Exploring a minibinder's interface with an ABC transporter ATPase

The starting design is a 64-residue helical minibinder, modelled against an ABC transporter ATPase from Bacteroidota, or possibly one domain of it. All structures and binding outcomes here come from computation, not from experiment.

Target sequence: MQAYTWIYSLNTPLDEANAQALQADFDQFTSQWKSHGTPVDGLIRLAHGRFVIIQADPAVPRPSGCSIDSLKRAVAQILQHHGLESLDAAYIGYRDAQGHIQFVHFKQLPQLIAKGEIGPDTLVFDHSLDQSDDLSKWEVPLRQSWMSRYLSVKQ

Starting binder sequence: MRKEILKVVETFDDHPDAKREMKEILKRKDLTDDEVLDEVLEVMEKSKLSNDDINRMPRVARDS

In silico complex, binder last:
Amino acid sequence: MQAYTWIYSLNTPLDEANAQALQADFDQFTSQWKSHGTPVDGLIRLAHGRFVIIQADPAVPRPSGCSIDSLKRAVAQILQHHGLESLDAAYIGYRDAQGHIQFVHFKQLPQLIAKGEIGPDTLVFDHSLDQSDDLSKWEVPLRQSWMSRYLSVKQ
Amino acid sequence: MRKEILKVVETFDDHPDAKREMKEILKRKDLTDDEVLDEVLEVMEKSKLSNDDINRMPRVARDS
Repeated sequence: MQAYTWIYSLNTPLDEANAQALQADFDQFTSQWKSHGTPVDGLIRLAHGRFVIIQADPAVPRPSGCSIDSLKRAVAQILQHHGLESLDAAYIGYRDAQGHIQFVHFKQLPQLIAKGEIGPDTLVFDHSLDQSDDLSKWEVPLRQSWMSRYLSVKQ
Repeated sequence: MRKEILKVVETFDDHPDAKREMKEILKRKDLTDDEVLDEVLEVMEKSKLSNDDINRMPRVARDS
């Protein structure tokens, strides 16, 4: 069955203690989260210490627009309580040569590619796949992402 | 590509100035389709359109 997935990037990495505290607040919110007269079987989880993943389980109706707006507000408030912000979606996550997750504005990708700091094999986090419930296609080589279009600039 | 981008842009009633600016970009015949997508994404980011809309725009353009 198809799940609905939303992924937000965090402005700073989380250590284990801060990740556990944040996850507890998300778990409290999801236990109370409802969608128009049906229970919502969904979850909010942290990944890689840098992402918040929200999935609505396909065993329930698609969350309504009002539920989506309430979710966005709740996530923003919970993040703010923890001194965190979500990054603008224009910021692209990738793994550097040491395997650490870095973020860059998408307009900077051509420059980083020209310098050789990012290349076709660089792992990137492609958030344009939000219709997919298969997160194995989320972290992919740049050549397999929407950002591959920047590889053909100035060969 | 531009027709599919326009369909999404037409839904941005809560951002009327951004909607207008993106529609003008879509009329630019001096830009390639790739350049249009870059400029549209930049307007969406600067105008604080939702992360959901920004994330889906490259997919919408690719699938056209």

The binder docks through helices 3 and 4. On helix 3, D34 and D38 form salt bridges with target R149, and E39 and E42 with target K107. Binder L41 rests on target F106 and W146, while binder E45 sits near the like charge of target D88. Helix 4 runs past target A89, H127, S128 and W146.

Every replacement is in the binder. Each variant is built on and compared with the working design, the best one so far.

Q: What happens with L37K/D52M, in helices 3 and 4?

A: Predicted affinity is lower. L37 originally lies against target R149, where lysine would bring like charges together, and D52 only grazes target W6 and K72. The variant has no reliable pose, and either replacement could be responsible.

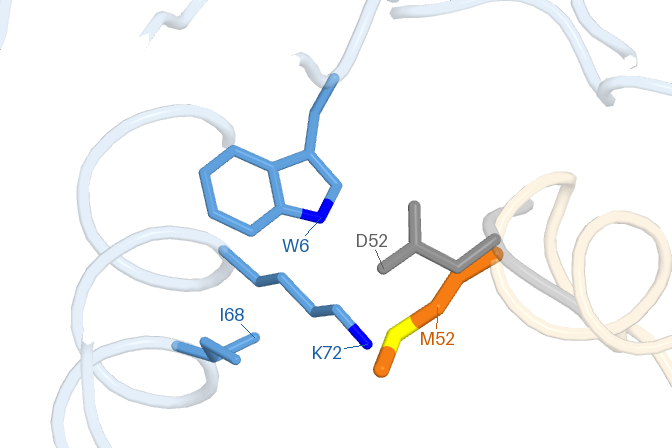
D52M, laid onto the earlier pose near target W6, I68 and K72, with the old side chain gray, the new one orange and target residues blue. Throughout, dashed lines are the polar contacts of just the one model drawn; a bond that most other predictions lack is treated as absent in the text.

Q: How does D52N fare alone?

A: It is predicted to bind worse. No dependable pose emerges. Asparagine keeps aspartate's shape but not its charge, so attraction to target K72 may matter despite the scant contact.

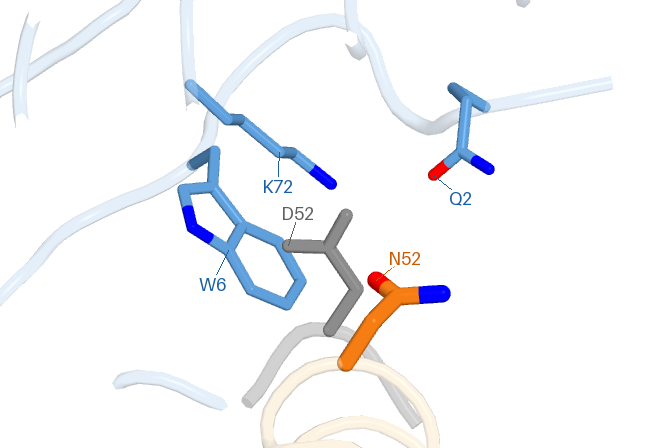
D52N with target Q2, W6 and K72.

Q: What does E42Y do on helix 3?

A: It is expected to reduce affinity sharply. A bulky, neutral tyrosine cannot reproduce glutamate's salt bridge with target K107. That is a plausible cause, though the new placement is uncertain.

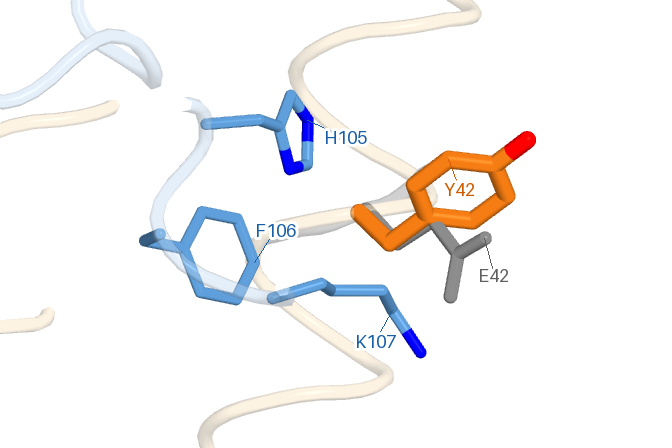
E42Y with target H105, F106 and K107.

Q: And L41A, just before it?

A: This variant is predicted to bind far worse. Leucine covers the rings of target F106 and W146. Alanine probably leaves a gap in that hydrophobic patch, and the model settles on no clear pose.

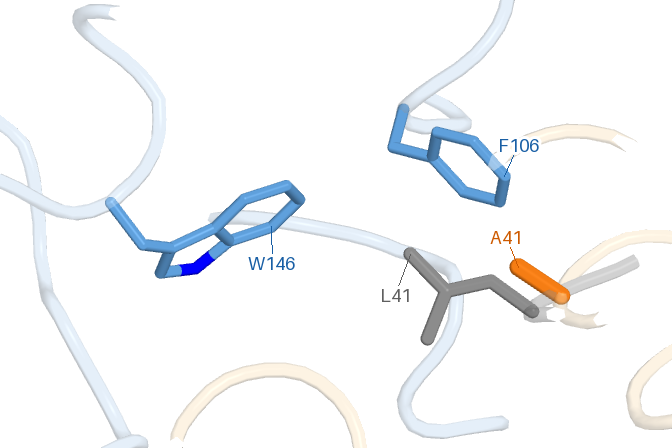
L41A with target F106 and W146.

Q: What comes of E39K/E45M, both on helix 3?

A: The pair is predicted to be strongly deleterious. E39K reverses a charge that pairs with target K107, while E45M removes a carboxylate beside target D88 and H105. With two changes and no trustworthy pose, the cause stays open.

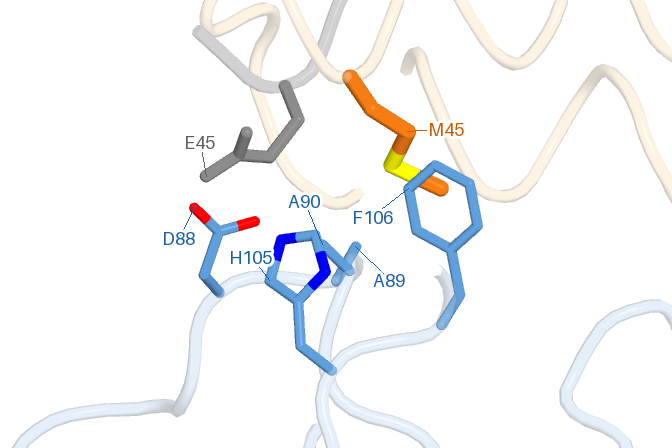
E45M with target D88, A89, A90, H105 and F106.

Q: How about E45D/N55L, one on each contacting helix?

A: Predicted affinity falls. Aspartate shortens the acid near target H105, and leucine replaces a polar amide lying against target H127. The pose is too uncertain to show which matters.

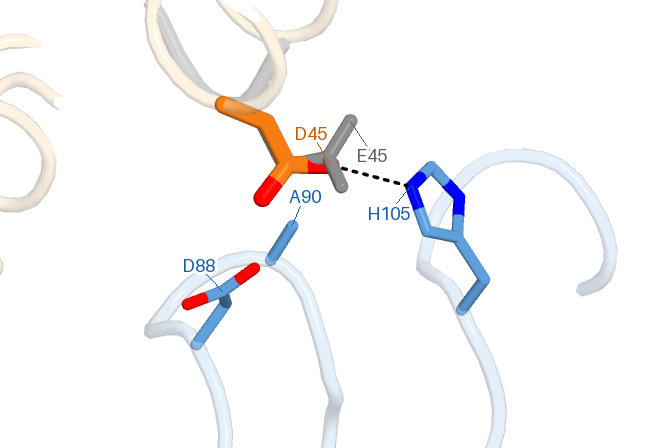
E45D with target D88, A90 and H105.

Q: What is the effect of D52A on helix 4?

A: Predicted affinity is much lower, with no convincing pose. Methionine, asparagine and alanine all remove the negative charge near target K72, which suggests a shared cause. The faint original contacts do not explain so large a drop.

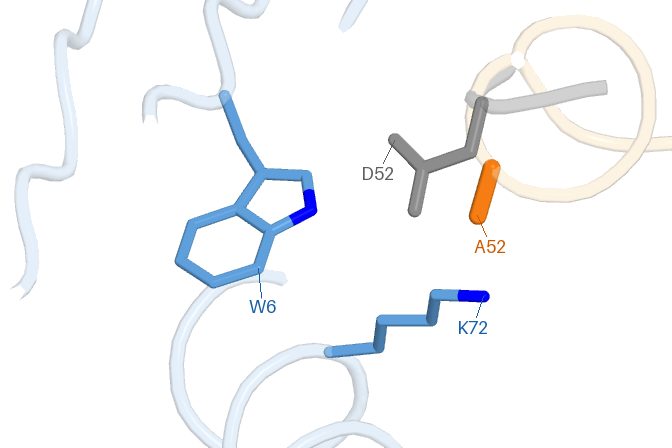
D52A, laid onto the earlier pose near target W6 and K72.

Q: How does P58A, further along helix 4, turn out?

A: It is expected to enhance affinity, and it enters the working design. Alanine keeps proline's contact with target W146, and binder N51 now also touches target D88. Alanine restores a backbone hydrogen-bond donor, so it may steady the helix.

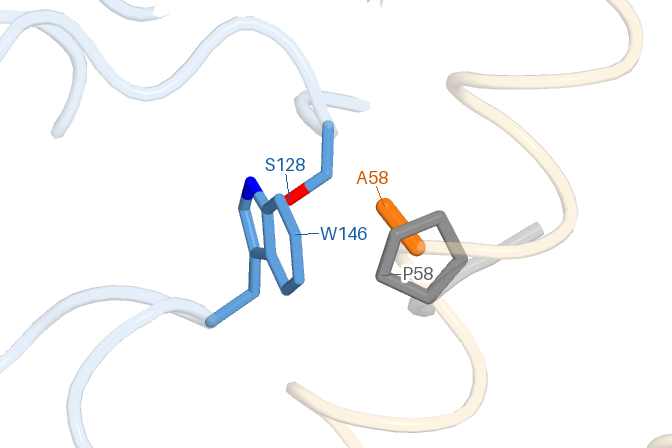
P58A with target S128 and W146.

Q: What about L49F/A58P, in a loop and helix 4?

A: This variant is predicted to bind worse. Neither leucine nor phenylalanine at 49 holds a lasting target contact, and proline still meets target W146. Reversing P58A is the likely cost, although L49F is not tested separately.

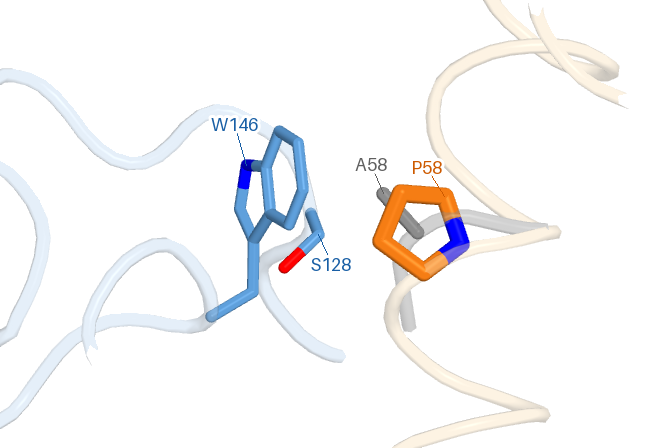
A58P with target S128 and W146.

Q: What follows from A58G?

A: The replacement is predicted to be deleterious. Glycine only brushes target S128 and W146. Binder N51 loses target D88, and binder R59 loses its hydrogen bond to the target S128 backbone. Of the three residues tried here, alanine seems best at combining ring contact with helix stability.

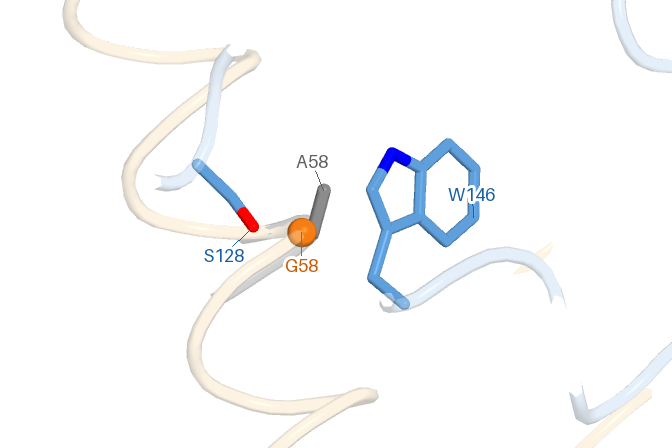
A58G with target S128 and W146.

Q: How do two aromatics, E45F/R62W, perform?

A: They are expected to reduce affinity. The binder shifts, and F45 reaches target A89, A90, F106 and W146 but loses the hydrogen bond that E45 makes to target H105 in the working design. W62 lies on target S148 and R149, giving up arginine's salt bridges with target D130 and D133. Binder L41 also leaves W146. The new packing apparently cannot offset these losses.

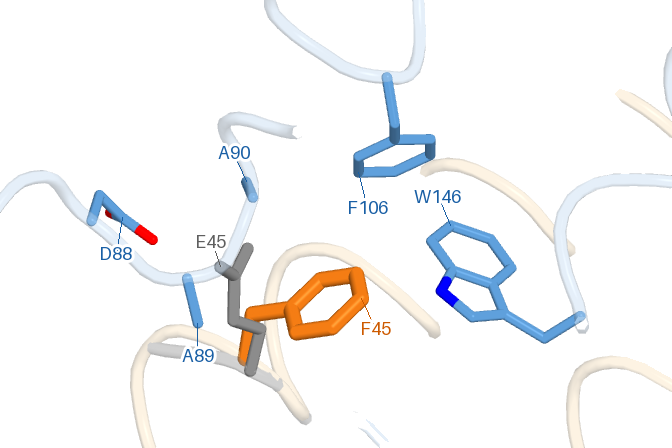
E45F with target D88, A89, A90, F106 and W146, with the old binder laid onto the new pose.

Q: What does E45V do by itself?

A: Predicted affinity is lower. Valine removes the like charge beside target D88 but touches only target A90. The hydrogen bond to target H105 may be worth more than relief from that repulsion.

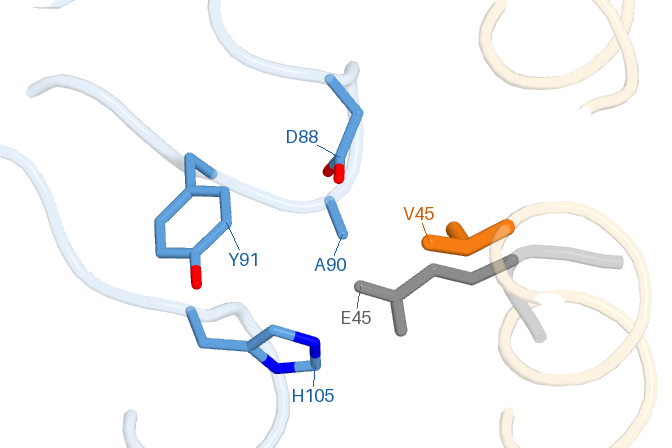
E45V with target D88, A90, Y91 and H105.

Q: And N55L by itself?

A: It is predicted to bind worse. Leucine keeps the contact with target H127 and adds target A89, while binder R62 gains a hydrogen bond to target S128. These contacts do not account for the decline.

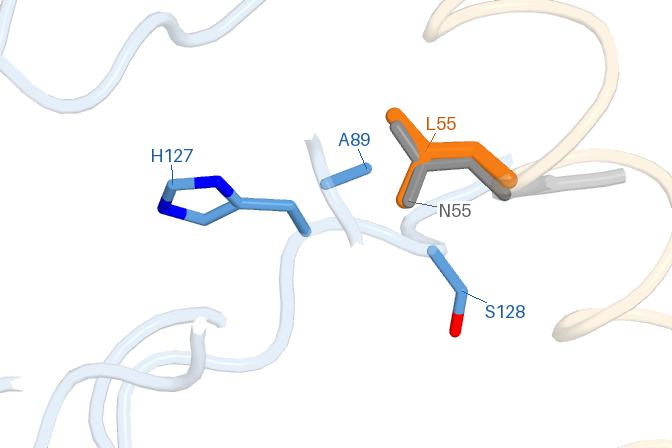
N55L with target A89, H127 and S128.

Q: What happens with R59N on helix 4?

A: It is expected to reduce affinity. Arginine hydrogen-bonds to the backbone of target S128 and L129 and lies against target D130. Asparagine merely skims S128, probably because it is too short to reach this loop.

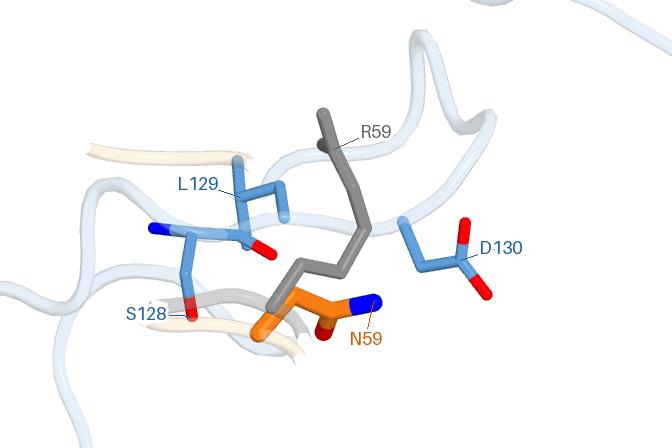
R59N with target S128, L129 and D130.

Q: How does N51S/I54T, earlier in that helix, fare?

A: The pair is predicted to be beneficial and is carried forward. Serine gives up asparagine's hydrogen bonds to the backbone of target L87 and A89, touching target Y8 instead. Threonine, like isoleucine, rests on A89, and binder E45 stops packing against target D88. The contacts offer no clear explanation, and neither replacement can be credited alone.

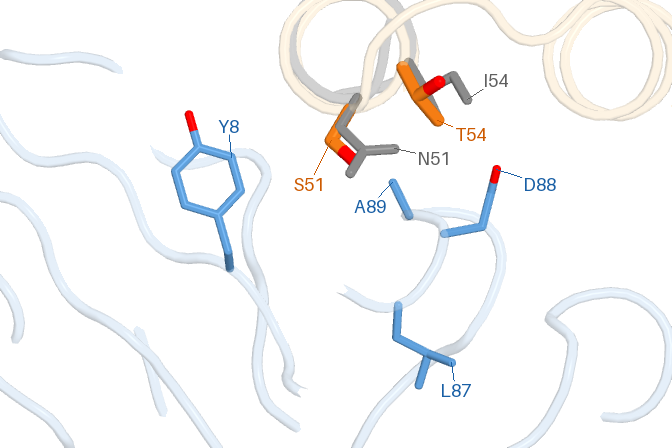
N51S and I54T with target Y8, L87, D88 and A89.

Q: What results from D38I/E45D on helix 3?

A: Predicted affinity is higher, so both join the working design. Position 38 trades a salt bridge with target R149 and a hydrogen bond to target Y150 for nonpolar contact with Y150 and target V153. D45 keeps the hydrogen bond to target H105. Binder D34, S51 and S64 gain hydrogen bonds to target S152, D88 and R149 respectively, although binder E42 loses its bridge to target K107.

The new packing may help, but the two effects are not separated. E45D's earlier result came in another background and alongside N55L, itself predicted to be deleterious.

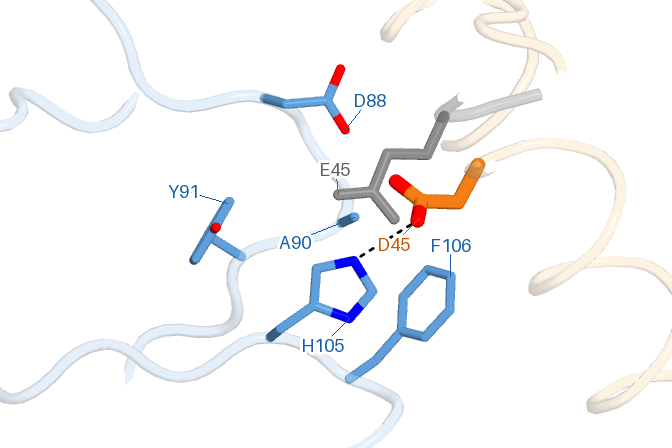
E45D with target D88, A90, Y91, H105 and F106.

Q: What does T54F do on helix 4?

A: This variant is predicted to bind better and becomes the working design. Threonine touches only target A89, whereas phenylalanine also reaches target A90, F106 and W146. Binder E42 and D45 now meet F106 too. The ring probably fills out the hydrophobic patch that binder L41 covers.

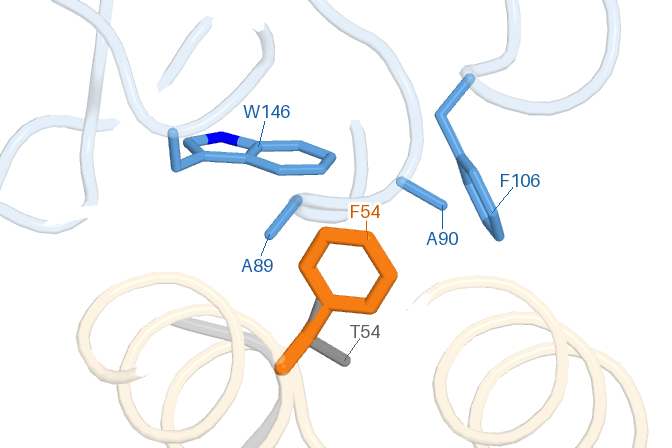
T54F with target A89, A90, F106 and W146.

Q: What about A61V, late in helix 4?

A: It is predicted to be deleterious. Valine preserves alanine's contacts with target W146 and R149, but binder R59 loses its hydrogen bond to target S128, and binder R62 no longer packs on target D126. The branched side chain may nudge its neighbours out of place.

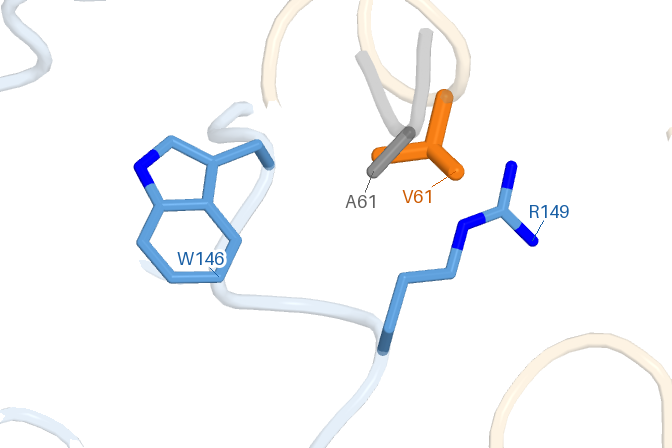
A61V with target W146 and R149.

Q: How does D34T/D45N, on helix 3, compare?

A: Predicted affinity drops. Threonine still touches target R149 but lacks aspartate's salt bridge to it and hydrogen bond to target S152. Binder L37 loses R149 as well. N45 keeps its contacts with target H105 and F106 while shedding the charge near target D88. That points toward D34T, without isolating it.

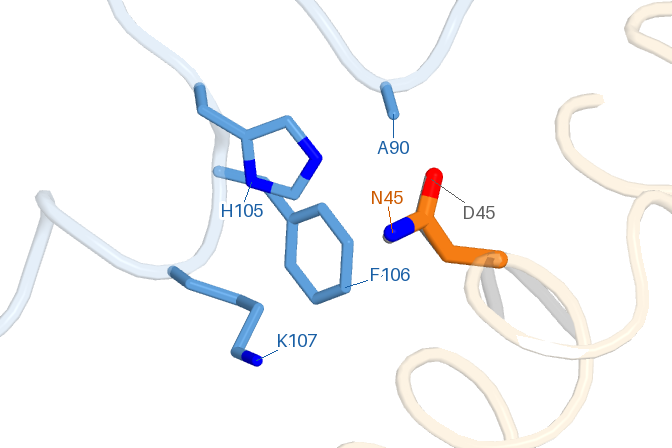
D45N with target A90, H105, F106 and K107.

The best design overall carries D38I/E45D/N51S/T54F/P58A relative to the start, with the T54 being an intermediate step from the original isoleucine, so that the net change there is I54F. It is predicted to bind far better than the starting design, with a confidently modelled interface.

Final binder sequence: MRKEILKVVETFDDHPDAKREMKEILKRKDLTDDEVLIEVLEVMDKSKLSSDDFNRMARVARDS

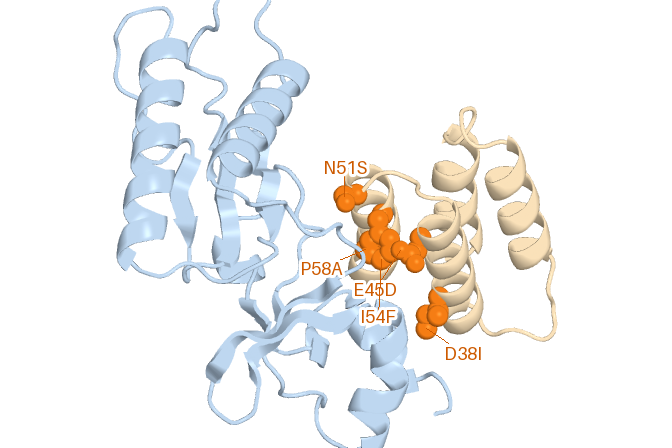
The final complex, with the target pale blue, the binder pale orange and side chains that differ from the start as orange spheres.

For this target, the predictions favor a hydrophobic centre, with binder L41 and F54 covering target F106 and W146, and small alanines at 58 and 61 beside W146. Binder I38 adds packing on target Y150 and V153, though it is tested only in a pair.

Around that centre, they favor matched charges and hydrogen bonds. In the final model, binder D34 pairs with target R149, D52 with target K72, R59 with target D130 and D133, and R62 with target D126. Binder E42 lies against target K107, D45 hydrogen-bonds to target H105, S51 to the target A89 backbone, and N55 rests on target H127.

The predictions argue against shrinking L41, neutralizing D52, shortening R59, or placing tyrosine at 42, a nonpolar residue at 45, leucine at 55, proline or glycine at 58, or valine at 61.